Student: The target is a fungal phosphoglycerate mutase family protein: MGWFDDSSDQAQAYEEVTQRPHEAKWSHELIGGAAAYEAAKAYEDHVAQNGHPDEHAQAKEILAGAIGFFVDREVETKGLDFIDREKAKRHAQQQAEEQLNNQYGDRW

The starting binder is: SVEATIRFLEHELRTGRDDLSALFRGYAIADRWLRREAKTEEDKRRFRELKRRFHEAIEEAKRRRQ

Tutor: Every structure and binding outcome here is a prediction from modelled complexes, not a measurement.

Student: Binder Phe24, in helix 2, rests against target Ala42, Gly65, Ala66 and Phe69. What does Phe24 to Ile do?

Tutor: Predicted binding is weaker, and the mutant has no reliable docked position. Small alanines and glycine probably leave a surface that a flat ring covers better than a short, branched chain. The starting design remains the parent.

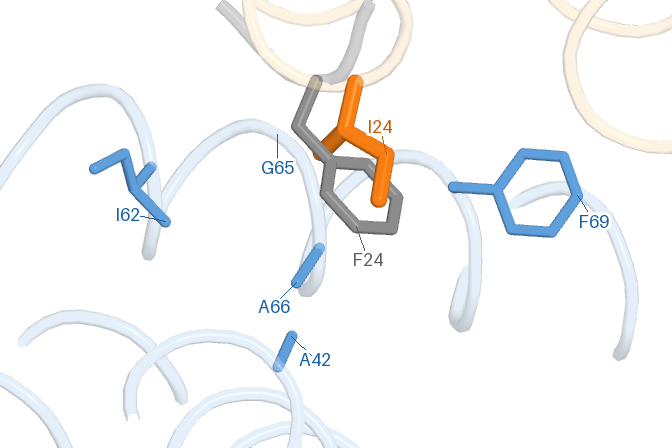
Phe24 to Ile, with the old side chain gray, the new one orange, and target residues including Ala42, Gly65, Ala66 and Phe69 blue. Only one of the repeated predictions is pictured each time, with dashes for its possible hydrogen bonds; the text goes by what most predictions agree on, which may be fewer bonds.

Student: What about Arg25 to Gln with Tyr27 to His? Arg25 touches target Glu61, while Tyr27 lies on target Gly68 and Phe69 and hydrogen-bonds to Asp72.

Tutor: The pair is predicted to diminish binding and is dropped. The binder's placement becomes uncertain. Histidine may be too short to do both of tyrosine's jobs, but either mutation could be responsible.

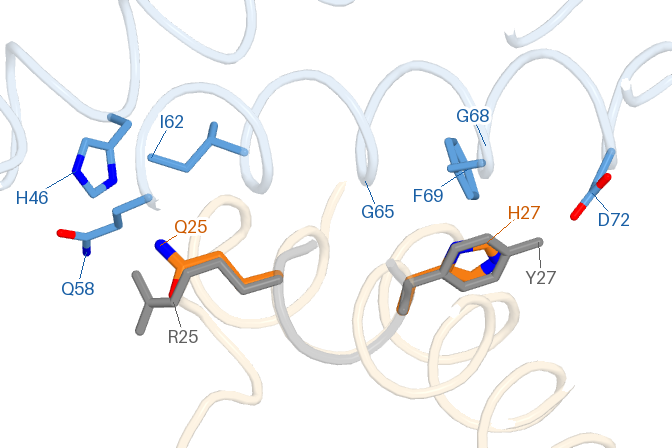
Tyr27 to His and Arg25 to Gln, with target Gln58, Gly68, Phe69 and Asp72.

Student: Ser21, in helix 2, hydrogen-bonds to target His46 and contacts Ile62. And Ser21 to Gly?

Tutor: Predicted binding is much stronger, making this the parent. Gly21 only grazes those residues, but the backbone of binder Asp18 gains a hydrogen bond to target Gln49. Removing the side chain may let this end of the helix settle closer.

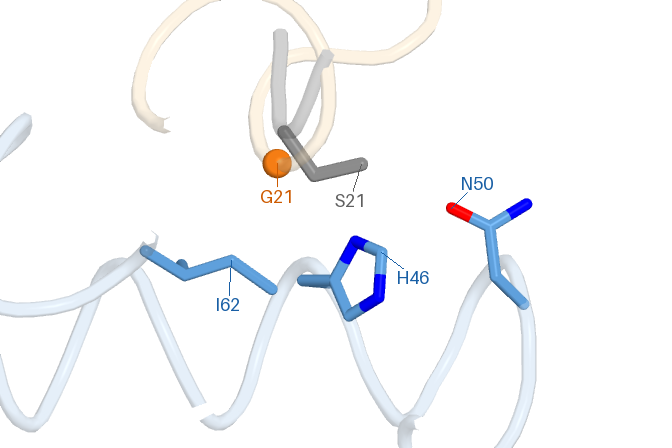
Ser21 to Gly, with target His46, Asn50 and Ile62.

Student: Phe24 now also touches target Ile62, and Ile29 leans on target Glu61. How does Phe24 to Met with Ile29 to Gln fare?

Tutor: Predicted binding is greatly reduced, so the parent stays. Met24 keeps only target Gly65 and Ala66, Gln29 hardly reaches Glu61, and the Asp18 bond disappears. Losing the ring is the likelier cause, though neither mutation is isolated.

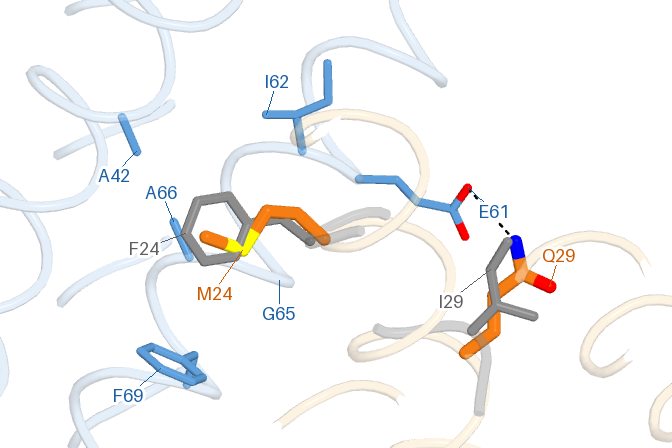
Phe24 to Met and Ile29 to Gln, with target Ala42, Glu61, Gly65, Ala66 and Phe69.

Student: Binder Arg65, in helix 3, hydrogen-bonds to target Gln49. What follows from Arg65 to Gln?

Tutor: It is predicted to boost binding and is carried forward. Gln65 just brushes Gln49, while binder His55 gains contact with target Arg73. These small shifts don't clearly explain the gain.

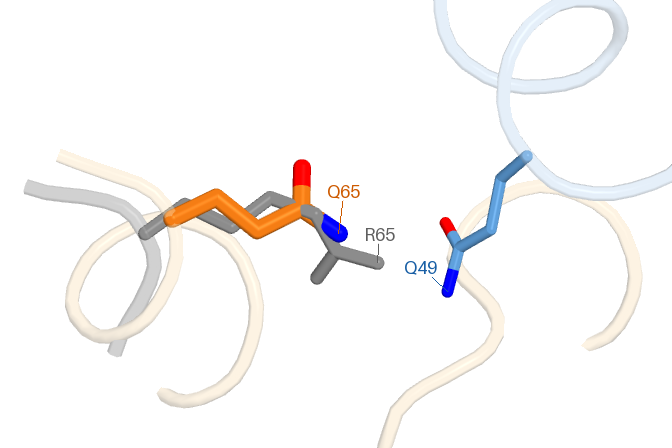
Arg65 to Gln, with target Gln49.

Student: Arg25 now contacts target Gln58 and forms a salt bridge with Glu61. His55, in helix 3, sits against target Phe69 and Arg73. What about Arg25 to Gln with His55 to Gly?

Tutor: Predicted binding is improved, and both join the parent. Gln25 hydrogen-bonds to Glu61, binder Ile29 regains contact with Glu61, and Gly55 scarcely meets Phe69. The credit can't be divided, but Gln25 is evidently tolerated, which casts suspicion on Tyr27 to His in the earlier pair.

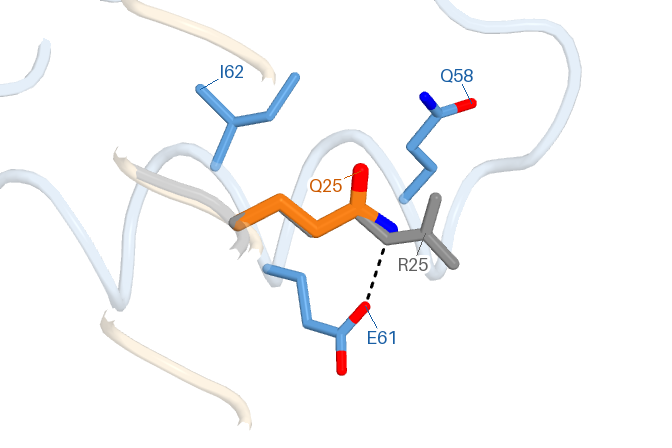
Arg25 to Gln, with target Gln58, Glu61 and Ile62.

Student: Take binder Arg35 to Leu, Glu49 to Arg and Lys62 to Leu. Arg35 pairs with target Glu86 but lies near the like-charged Lys89. Glu49 has no lasting target contact, and Lys62 pairs with target Glu38.

Tutor: Predicted binding is stronger, and all three are kept. Leu62 nestles against target Phe69 and Phe70, Leu35 grazes Glu86, and Arg49 makes no steady contact. The binder also gains hydrogen bonds from the Gly21 backbone to target His46 and from Gln25 to target Gln58. Greasy packing on the phenylalanines may outweigh the lost salt bridges, as may relief of repulsion near Lys89, but no single mutation can take the credit.

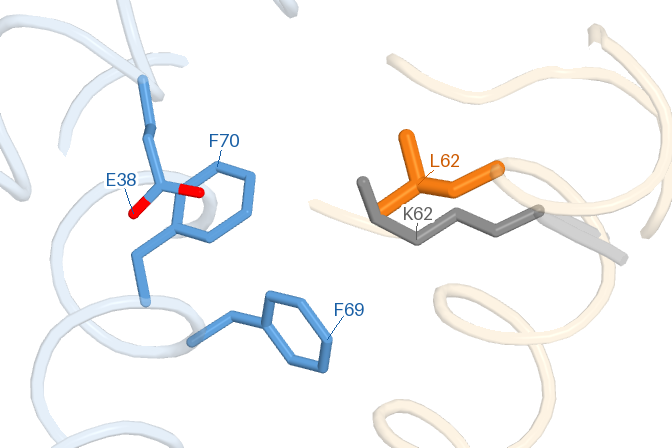
Lys62 to Leu, with target Glu38, Phe69 and Phe70.

Student: In this parent, Phe24 covers target Ala42, Ile62, Gly65 and Ala66. What does Phe24 to Tyr do?

Tutor: Predicted binding is essentially unchanged, so Phe24 stays. Tyrosine trades target Ile62 for Phe69, and the Gly21 hydrogen bond is lost. The retained ring probably does the essential work.

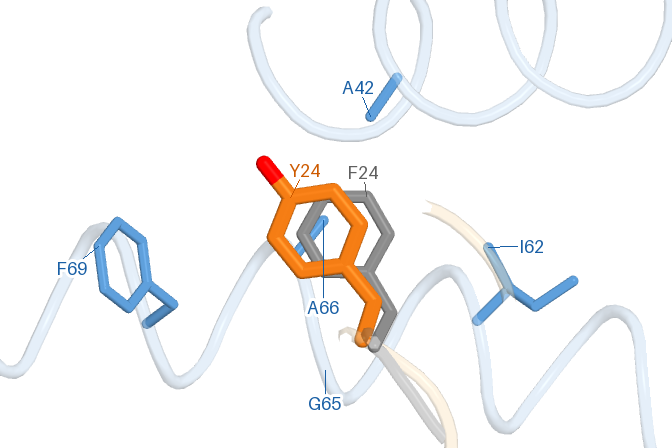
Phe24 to Tyr, with target Ala42, Ile62, Gly65, Ala66 and Phe69.

Student: Gln25 hydrogen-bonds to target Gln58 and Glu61 and touches Ile62. And Gln25 to Ile?

Tutor: Predicted binding is about the same, and the parent stands. Ile25 lies against target Glu61 and Ile62 without hydrogen bonds, and binder Ala28 gains contact with Glu61. Packing may compensate for the missing bonds.

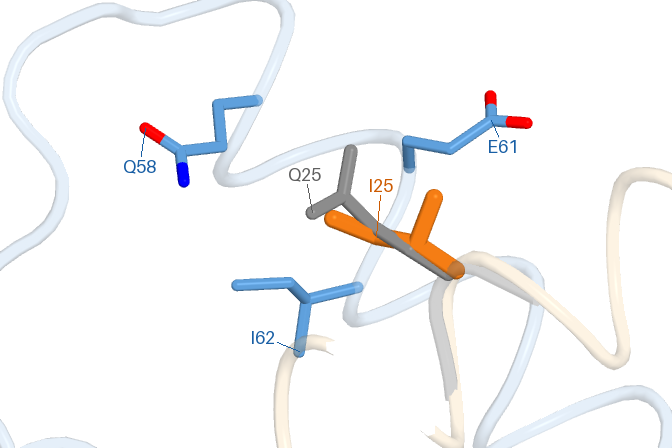
Gln25 to Ile, with target Gln58, Glu61 and Ile62.

Student: What about Asp19 to His, Ile29 to Tyr and Gly55 to Val? Asp19, in a loop, skims target His46 and Asn50, Ile29 rests on target Glu61, and Gly55 skims target Phe69.

Tutor: Together they are predicted to diminish binding, and none is kept. His19 reaches Asn50 and Val55 meets Phe69, but Tyr29 finds no steady partner. Binder Gln25 loses its bond to Glu61, and binder Leu62 loses Phe70. The added bulk may shift the fit, though the culprit is unclear.

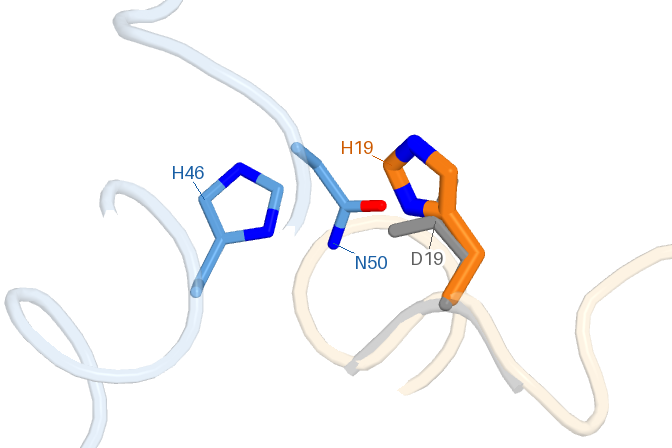
Asp19 to His, with target His46 and Asn50.

Student: Gln25 bonds to target Gln58 and Glu61, and binder Gln65 now bonds to target Gln49. How does Gln25 to Glu with Gln65 to Arg fare?

Tutor: Predicted binding holds level, so the parent stays. Glu25 keeps the bond to Gln58 but loses the one to Glu61, while Arg65 bonds to Gln49 as glutamine does.

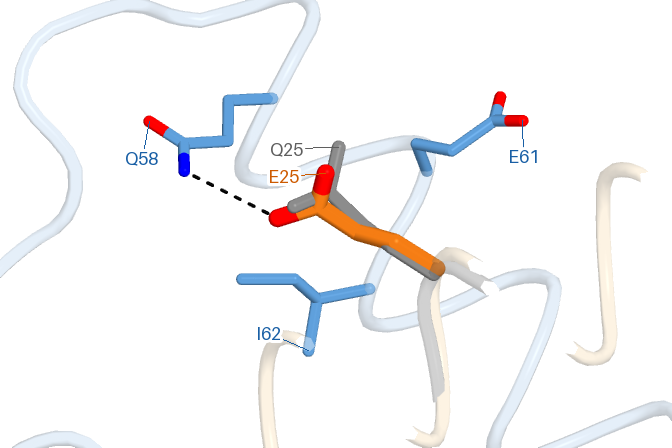
Gln25 to Glu, with target Gln58, Glu61 and Ile62.

Student: And Gln25 to Glu alone, starting from those same bonds to target Gln58 and Glu61?

Tutor: Again predicted binding is unchanged, and Gln25 remains. Glu25 bonds to Gln58 and still lies against target Glu61 and Ile62, so charge seems to matter little here. The comparison also suggests that glutamine's earlier advantage at binder position 65 depends on the surrounding design.

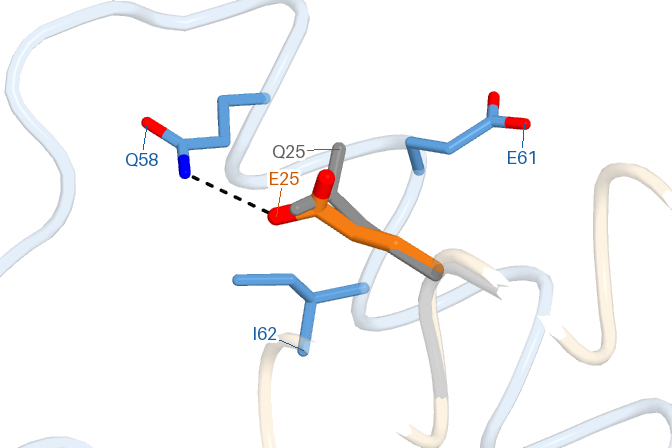
Gln25 to Glu alone, with target Gln58, Glu61 and Ile62.

Student: What happens with Phe24 to Asn, at the patch of target Ala42, Ile62, Gly65 and Ala66?

Tutor: Predicted binding is far weaker, and the mutant is discarded. Asn24 misses Ala42, and the hydrogen bonds from Gly21 to target His46 and from Gln25 to target Gln58 vanish. A small polar amide probably covers this nonpolar patch poorly and loosens its neighbours.

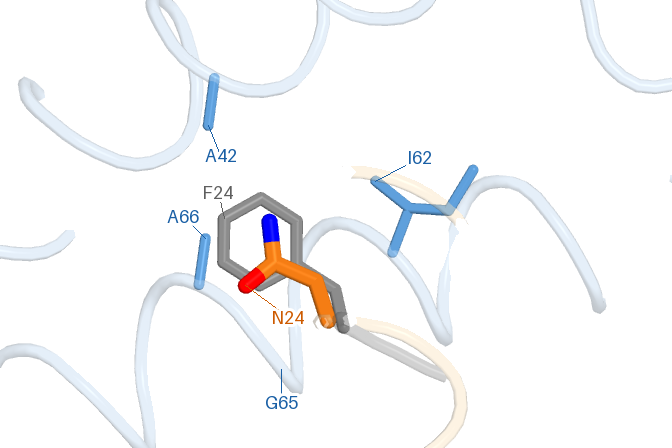
Phe24 to Asn, with target Ala42, Ile62, Gly65 and Ala66.

Student: Ile29, in helix 2, touches target Glu61. What about Ile29 to Val?

Tutor: Predicted binding is much the same, leaving the parent in place. The shorter valine hardly reaches Glu61, suggesting that this contact contributes little.

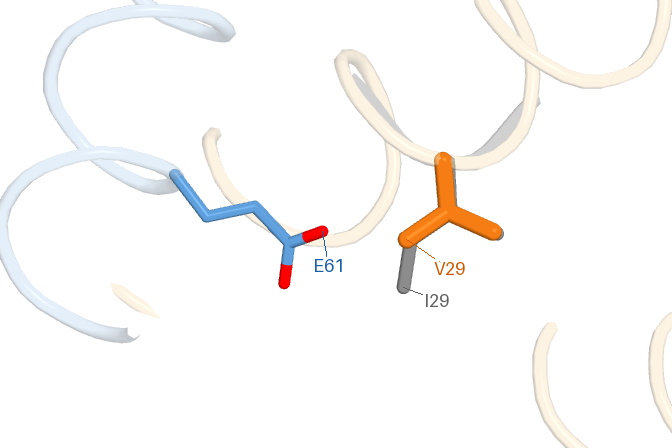
Ile29 to Val, with target Glu61.

Student: And Ile29 to Lys, which puts a positive charge where isoleucine meets target Glu61?

Tutor: Predicted binding is unchanged, and Ile29 stays. Lys29 only brushes Glu61 and forms no salt bridge, perhaps because its flexible tip favors water.

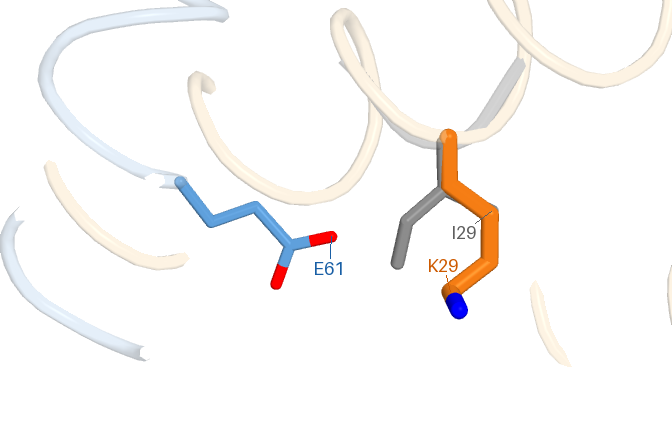
Ile29 to Lys, with target Glu61.

Student: Consider Phe24 to Asp, Gln25 to Gly and Ala28 to Phe. Phe24 covers the patch around target Gly65, Gln25 bonds to target Gln58 and Glu61, and Ala28 sits against target Ala64.

Tutor: Predicted binding is sharply reduced, so the parent stays. No dependable arrangement of the complex emerges. Burying a charge at position 24, stripping away Gln25's contacts and crowding Ala64 could each contribute.

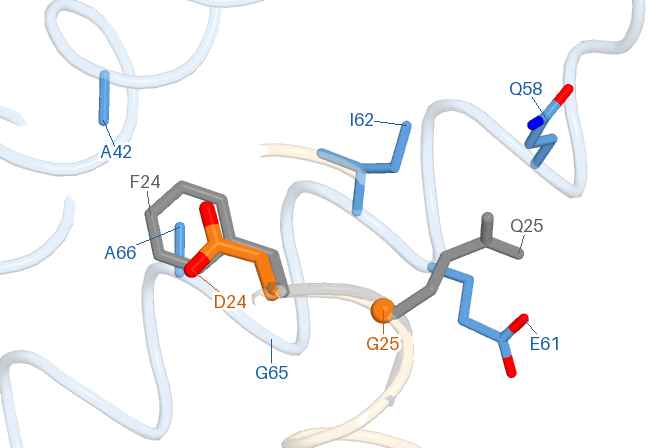
Phe24 to Asp and Gln25 to Gly, laid onto the parent's pose, with target Ala42, Gln58, Glu61, Ile62, Gly65 and Ala66.

Student: Which design is best overall?

Tutor: The standing parent, which carries Ser21 to Gly, Arg25 to Gln, Arg35 to Leu, Glu49 to Arg, His55 to Gly, Lys62 to Leu and Arg65 to Gln. Its predicted binding is much stronger than the starting design's, and its interface is confidently modelled.

Its sequence is: SVEATIRFLEHELRTGRDDLGALFQGYAIADRWLLREAKTEEDKRRFRRLKRRFGEAIEEALRRQQ

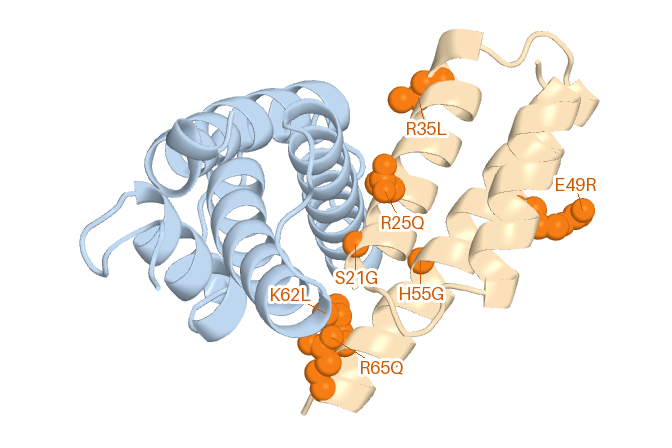
The whole final complex, with the target pale blue, the binder pale orange and side chains that differ from the start as orange spheres.

Student: So what does this target want from a binder?

Tutor: The predictions favor an aromatic ring, Phe or Tyr, at binder position 24, over target Ala42, Gly65 and Ala66. They favor glycine at 21, whose backbone can bond to target His46.

With less direct evidence, they favor keeping Tyr27 against target Gly68, Phe69 and Asp72, a small residue at 28 facing target Ala64, and leucine at 62 on target Phe69 and Phe70. Binder Ile58 and Glu59 also rest on Phe69, and binder Asp31, Arg32 and Lys51 form salt bridges with target Lys89, Glu61 and Asp72 respectively, though none of these is tested by mutation.

Binder position 25 accepts Gln, Ile or Glu, position 29 accepts Ile, Val or Lys, and position 65 can be Gln or Arg. The predictions argue against a nonaromatic residue at 24, and more tentatively against shortening Tyr27 or adding bulk at 19, 29 and 55 together.